# A minibinder against a bacterial UDP-glucose 4-epimerase

This site on a bacterial UDP-glucose 4-epimerase posed a problem of mixed chemistry. Aromatic and aliphatic side chains lay among aspartates, serines and exposed loop backbone, so a binder had to cover greasy surface without stranding the polar groups beside it. All structures and changes in binding described here were computed, and none was checked by experiment.

Target sequence: MDKKRLSATVAAKKVIEQLRCAHGELIFHQSGGCCDGSMPMCFKKDDFIIGSRDVCLGEVHGCKFFMAPDQYSYYENMTICLDIVEGRGSSFSLEIPLGVRFMAVSSVTN

Starting sequence of the 76-residue binder: NNSARENLHVMIRYYIGGVPHAIAVGPEQDLDEKRDEVVAAYEALKASGDDSEDTKEVLAFMRRTIRRLDRAIAEQ

Folding the sequences together gives this model.
């Protein structure tokens, strides 16, 4: 039985819905290292452009999730669950005004 | 404020010769410096000679971003 690669907690889905209502279509991109854990960023689909080498992992709650290739190789055998925690999101991520930050929780498959 | 600055939440990821680059444009940054950064990236990517459709899309996106930055700068 195939395992779902990407998932999101109920709390993360609620934040995604809030952001979708305010901004329209969303995407996620993870480019940060694991220095402070996983650091996905959330952008409006039309305000984000990805060059030829970034990898789409699929969708989480209707949003495409992308990684830089070196990040993808690290997570190649992992599942990813998108969560939300209190705190400030990274850089220019859309969730920042809500006082929360997205977090990617990974685990090894098989 | 519903200004051009407030609506700047842009991420540009691109590759030159397999080397990754990224530019994040946000409302809290020095817009003139960020504009110069995007222009420099545009010129570098254009000079790489990459004719792929993906690169053409990135170049068009960069031009669009420069126009948004120009609008935000003019509103300052």
């Amino acid at each position: 039985m195939d395992k779902k690669r990407l998932s999101a907690t109920v709390a993360a889905k609620k934040v995604i819905e809030q952001l979708r209502c305010a901004h329209g279509e969303l995407i996620f991109h993870q480019s940060g290292g694991c220095c402070d854990g996983s650091m996905p960023m959330c952008f409006k689909k039309d305000d984000f452009i990805i060059g030829s080498r970034d990898v789409c992992l699929g969708e989480v709650h209707g949003c495409k999730f992308f990684m830089a290739p070196d990040q993808y190789s690290y997570y190649e055998n992992m599942t990813i669950c998108l969560d939300i925690v209190e705190g400030r999101g990274s850089s220019f991520s859309l969730e920042i005004p809500l006082g929360v930050r997205f977090m990617a929780v990974s685990s090894v498959t098989n | 404020n519903n200004s051009a600055r407030e609506n700047l939440h842009v991420m540009i990821r691109y590759y030159i010769g397999g080397v990754p680059h990224a530019i994040a444009v946000g409302p809290e940054q020095d817009l003139d410096e960020k504009r110069d950064e995007v222009v420099a990236a545009y010129e570098a990517l254009k000079a790489s000679g990459d004719d792929s459709e993906d690169t053409k899309e990135v170049l068009a996106f960069m031009r669009r971003t420069i126009r948004r930055l120009d609008r935000a700068i003019a509103e300052q």

In the starting model, the binder's first strand ran along the target's loop around Asp47 and Ile49, making backbone hydrogen bonds. Its second strand met the target's Phe92, and its second helix lay against the same loop as the first strand. Each trial was compared with the parent sequence, meaning the best design up to that point.

## The strands at Ile49 and Phe92

Trial 1 combined I12Y+A24F. The binder's Ile12, on the first strand, had rested against the target's Ile49, and Ala24, on the second, against the target's Phe92. The predicted call was a large reduction in binding, and the variant had no reliable bound arrangement. Two added rings may have crowded the interface or the binder's own fold, but neither swap could be blamed individually.

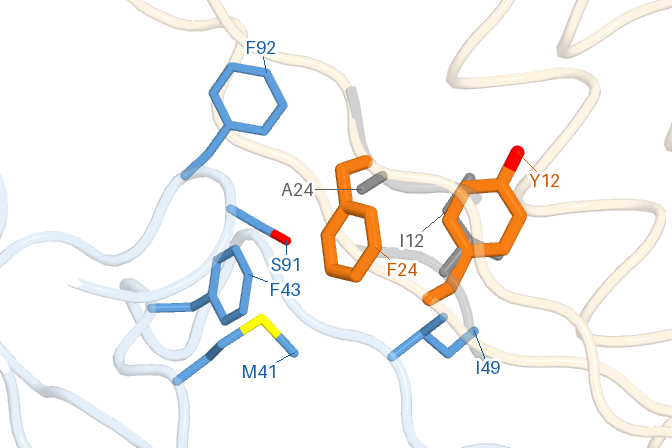
The I12Y+A24F swaps near the target's Ile49, Phe92, Met41 and Phe43, with old side chains in gray, new ones in orange and target residues in blue. Each close-up shows one of several predicted models, with close polar atoms joined by dashes; the text follows the consensus of the predictions, so the two can differ.

Trial 2 made A24N alone, putting a small amide where alanine had touched the target's Phe92. For this variant the predicted affinity improved, and it became the parent sequence. Asn24 still lay against Phe92, while the binder's Met11 traded contact with the target's Met41 for His29. The amide gained no hydrogen bond to the target, and the contacts did not clearly explain the improvement.

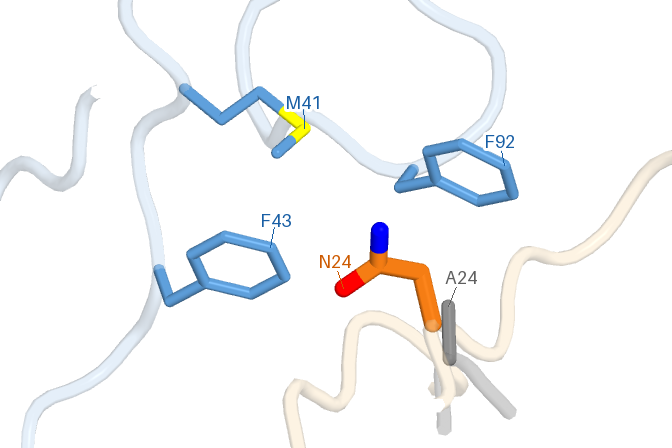
A24N beside the target's Phe92, Met41 and Phe43.

## The helix over the Asp47 loop

Trial 3 was F61H, on the binder's second helix, where Phe61 had covered the target's Asp47, Phe48 and Ile49. Per the model, the swap probably lowered affinity a great deal, and no convincing complex emerged. Histidine is smaller and more polar than phenylalanine, so it may have made a poorer cover for the nonpolar parts of this loop.

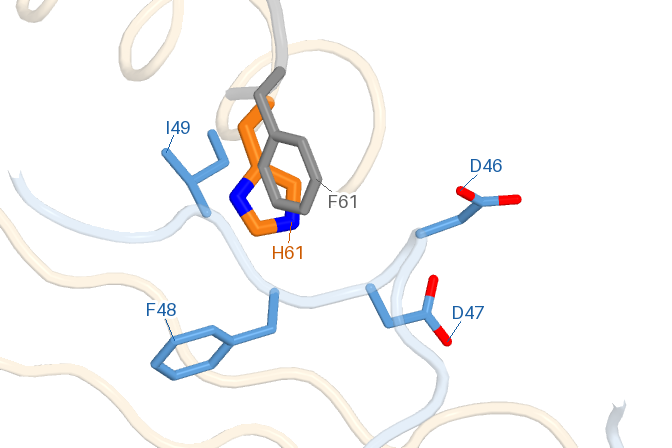
F61H against the target's loop from Asp46 to Ile49.

Trial 4, F61Y, kept the ring that lay on those target residues and added a hydroxyl. Predicted binding strength seemed far lower than for the parent sequence, again without a dependable docked structure. Sensitivity to so small an addition suggested a snug site, with little room or no partner for a polar tip.

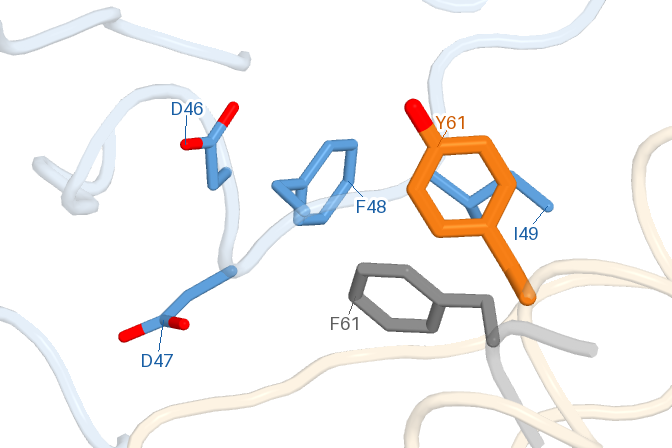
F61Y with the target's Asp46, Asp47, Phe48 and Ile49.

## The surface around Ser31 and Phe43

Trial 5 introduced A22Y on the binder's second strand, where alanine had made no consistent contact with the target. The expected effect on affinity was beneficial, and Tyr22 was carried forward. The ring only grazed the target's Ser31 and Cys34, but other contacts shifted. The binder's Arg13 reached the target's Phe48, and the binder's Asp54 met Gly51 and hydrogen-bonded to the backbone of Ser52. In exchange, the binder's His9 lost a hydrogen bond to the Phe92 backbone, and Met11 lost both its His29 contact and its backbone pairing with Ile49. The gain may have come as much from this reseating as from the ring itself.

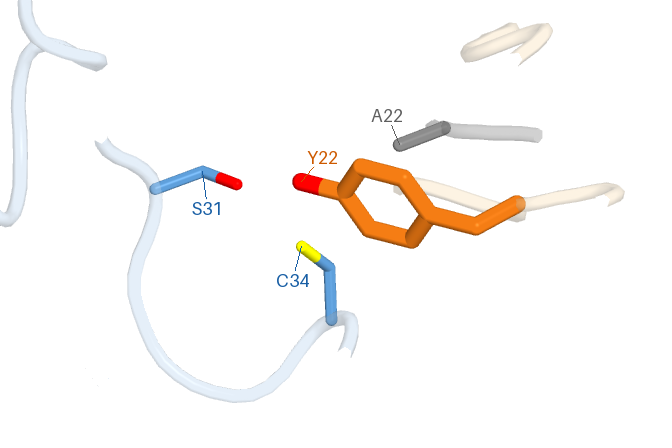
A22Y near the target's Ser31 and Cys34.

Trial 6 was M11E. The binder's Met11 had nestled against the target's Cys34, Phe43 and Phe48 while pairing its backbone with Asp47. Under this swap, modelled affinity moved sharply downward, and the binder found no trustworthy placement. A carboxylate pressed among aromatic rings would pay heavily for shedding its water, and the nearby Asp47 may have repelled it too.

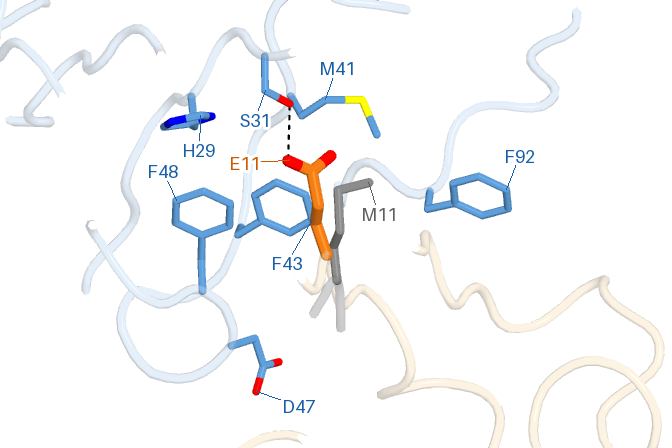
M11E among the target's His29, Phe43, Asp47, Phe48 and Phe92.

## Both ends of the loop from Asp47 to Asp54

Trial 7, F61L, placed a branched aliphatic side chain where the binder's ring had spanned the target's Asp47, Phe48 and Ile49. The prediction was much weaker binding. Leu61 reached only Ile49, and the binder's Asp54 no longer packed against the target's Ser52. New contacts, from the binder's His9 to Phe92 and Pro97 and from its Val58 to Ile49, did not compensate. Hydrophobicity alone was apparently insufficient without phenylalanine's particular shape.

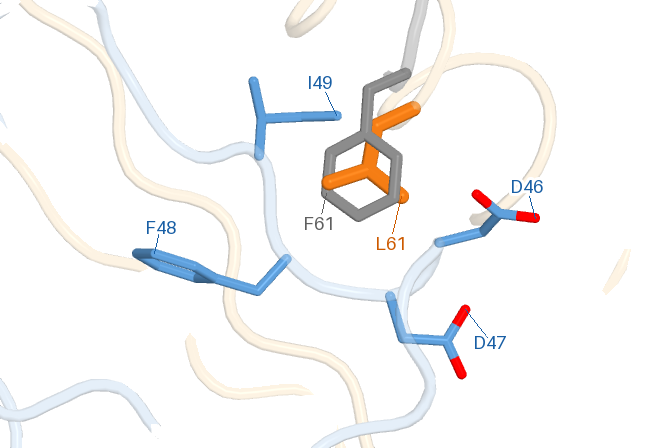
F61L beside the target's Asp47, Phe48 and Ile49.

Trial 8 paired R13P+F61K. The binder's Arg13 had lain on the target's Phe48 and formed a salt bridge with the target's Asp54, while Phe61 covered Asp47 through Ile49. For this variant the computed affinity declined steeply, leaving no credible complex. Proline removes both the charge and a backbone NH from a strand, and lysine replaces a flat ring with a flexible, charged chain. Either could have been enough.

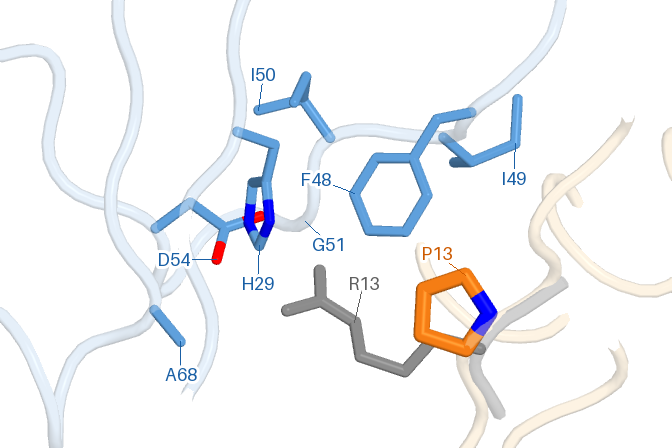
R13P, with the variant laid onto the parent's pose, near the target's His29, Phe48 and Asp54.

## The second strand and the interface margins

Trial 9, N24A, restored alanine where the binder's asparagine had touched the target's Phe92, this time with Tyr22 present. Per the model, it probably boosted affinity, and it became the parent sequence. Ala24 kept the Phe92 contact, the binder's His9 picked up the target's Ser93, and Tyr22 formed a hydrogen bond to Ser31. Since the opposite swap had been favored in trial 2, the preference at position 24 appeared to depend on its neighbors. Alanine may have let the tyrosine settle more comfortably.

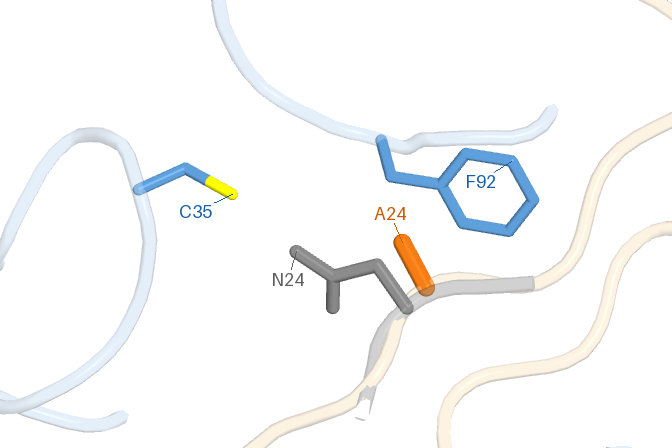
N24A near the target's Phe92 and Cys35.

Trial 10 combined N7V+E57D. The binder's Asn7, in a loop, had only brushed the target's Lys44, and Glu57, on the second helix, had leaned on Ile49. Predicted binding seemed stronger than for the parent sequence, and both swaps were kept. Val7 had no persistent target contact, and the shorter Asp57 hardly reached Ile49. The contacts did not account for the gain, which could not be assigned to either swap.

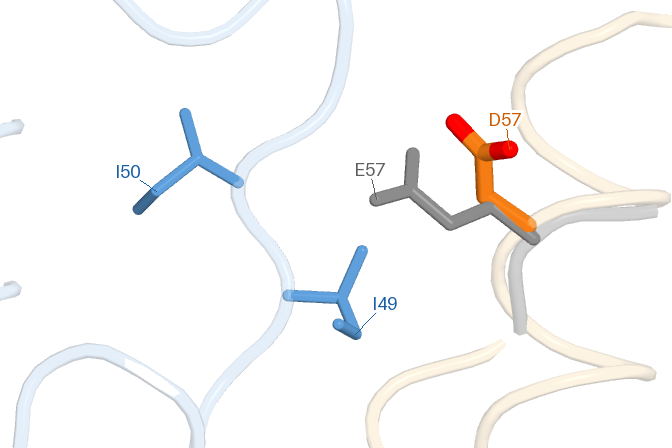
E57D beside the target's Ile49 and Ile50.

Trial 11 was V25N, at a second-strand position where the binder's valine had just skimmed the target's Phe92. The expected effect on affinity was strongly detrimental, and no bound structure could be trusted. So light a contact hardly explained this. Valine favors strands much more than asparagine does, so the cost may have fallen on the binder's own sheet.

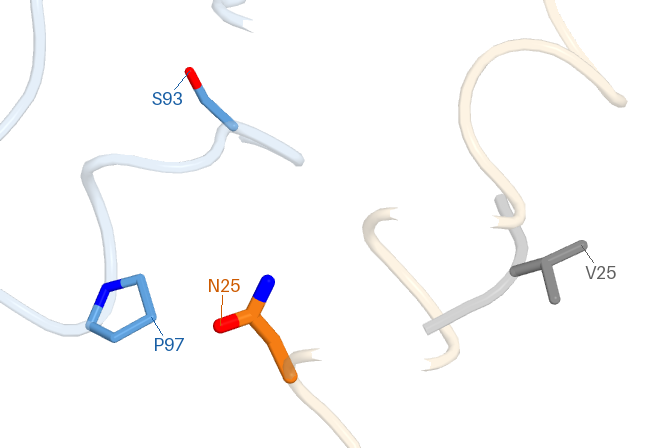
V25N, with the variant laid onto the parent's pose, near the target's Ser93 and Pro97.

## The binder's rings at Ser31 and Ile49

Trial 12 made V7N+Y22D. The binder's Val7 had lacked a regular target partner, whereas Tyr22 had rested on the target's Ser31 and Cys34 and hydrogen-bonded to Ser31. Under this pair, modelled affinity dropped far, with no reliable docking. Earlier parents had carried Asn7, which made the aspartate the likelier cause, though this trial could not separate them.

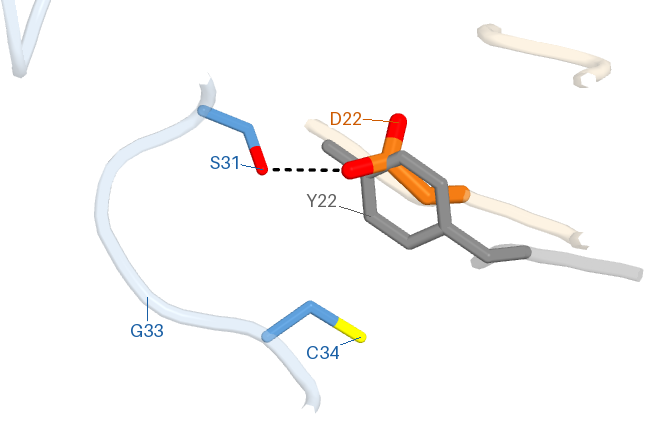
Y22D with the target's Ser31, Gly33 and Cys34.

Trial 13, F61W, enlarged the binder's ring, which in this parent lay on the target's Asp47 and Ile49. The predicted call was a large loss of binding. Trp61 touched both residues and Phe48 as well, but the binder's Arg68 lost its salt bridge to Asp47. The binder's His9 also gave up Ser93 while gaining a hydrogen bond to the Phe92 backbone. The bulkier ring may have nudged the helix out of place, consistent with a site closely fitted to phenylalanine.

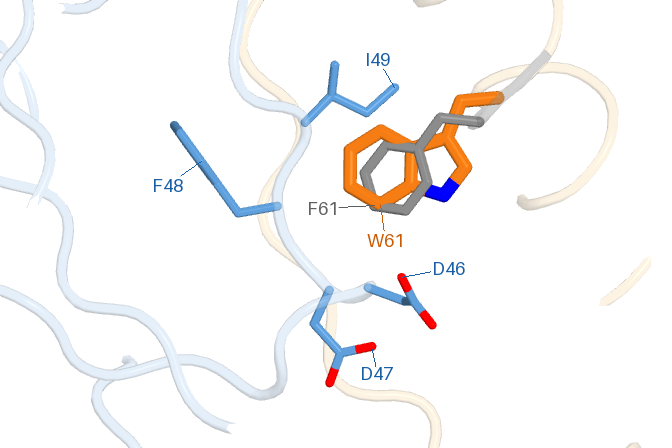
F61W over the target's Asp46, Asp47, Phe48 and Ile49.

Trial 14 applied Y22D alone, replacing the binder's tyrosine that met the target's Ser31 and Cys34. For this variant the predicted affinity fell heavily, and no convincing complex formed. The swap was therefore sufficient for a loss like that in trial 12. Alanine had been tolerated here, so the trouble was probably more than a missing ring: aspartate suits strands poorly and would bring charge to an uncharged patch.

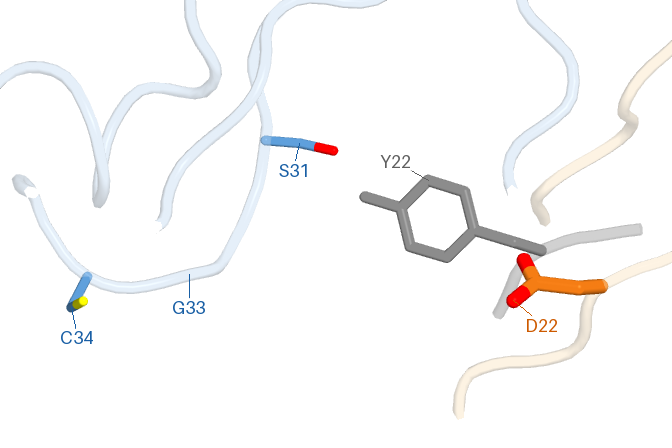
Y22D on its own, facing the target's Ser31, Gly33 and Cys34.

Trial 15, Y22F, removed only the hydroxyl from the binder's Tyr22, which had hydrogen-bonded to the target's Ser31. Per the model, this probably left affinity about the same, and the parent sequence was retained. Phe22 lay against Ser31, Gly33 and Cys34 without that hydrogen bond. The ring thus seemed to matter more than its polar tip.

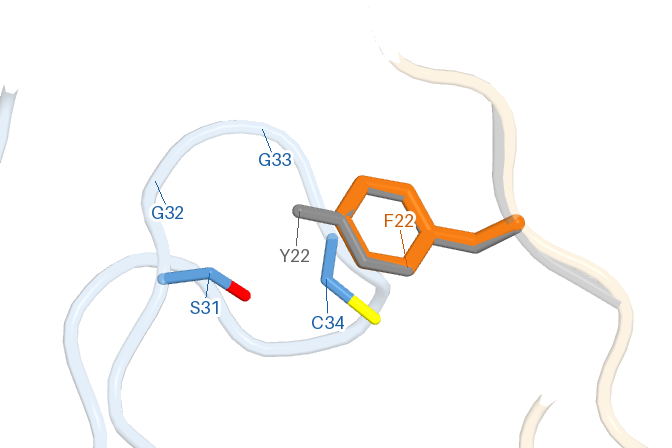
Y22F along the target's Ser31, Gly32, Gly33 and Cys34.

## The first strand at His29 and Asp47

Trial 16 combined V10H+R13N. The binder's Val10 had touched the target's Asp47, and Arg13 had hydrogen-bonded to His29, lain on Phe48 and paired with the target's Asp54. Predicted binding strength seemed far below that of the parent sequence, and the binder's placement was uncertain. Asparagine lacks arginine's charge and reach, a plausible cause, but the histidine may also have contributed.

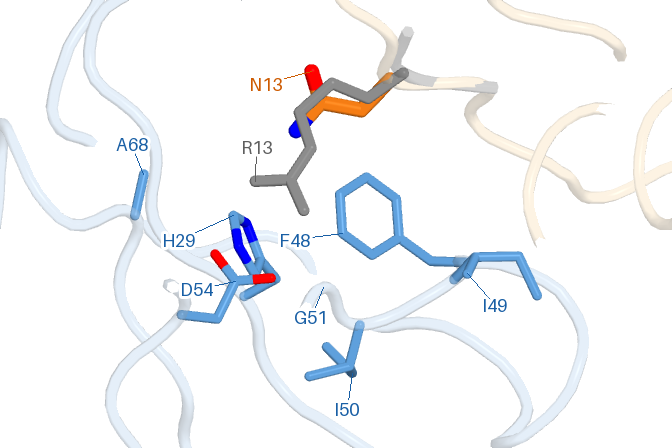
R13N, with the variant laid onto the parent's pose, near the target's His29, Phe48 and Asp54.

## What the target wanted

The best design was the one from trial 10, which differed from the start by N7V+A22Y+E57D. It was predicted to bind far better than the starting design, with a confidently modelled interface.

Final sequence: NNSAREVLHVMIRYYIGGVPHYIAVGPEQDLDEKRDEVVAAYEALKASGDDSEDTKDVLAFMRRTIRRLDRAIAEQ

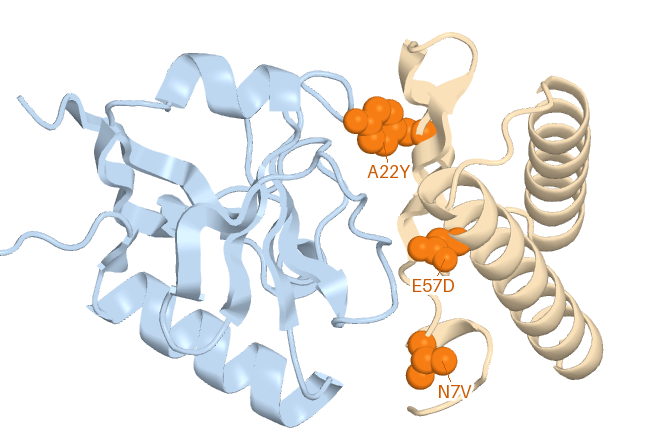
The whole final complex, with the target in pale blue, the binder in pale orange and side chains that differ from the start as orange spheres.

The predictions favored a nonpolar center with polar contacts around it. The binder's Met11 sat among the target's Met41, Phe43, Phe48 and Phe92, with its backbone paired to Asp47. The binder's Phe61 covered Asp47 and Ile49, and was strongly preferred to histidine, tyrosine, leucine and tryptophan. Binder position 22 favored an aromatic ring against Ser31 and Cys34, with the hydroxyl optional. Position 24 accepted a small residue beside Phe92, and alanine was preferred once Tyr22 was present.

Around that center, the binder's Arg13 and Arg68 formed salt bridges with the target's Asp54 and Asp47, respectively. The binder's Asp54 hydrogen-bonded to Ser52, and His9 lay against Phe43 and the stretch from Phe92 to Leu94. None of these was swapped alone, although both variants lacking Arg13 fared much worse. The predictions argued most clearly against acidic side chains at binder positions 11 and 22, asparagine in place of Val25, and any tested departure from phenylalanine at 61.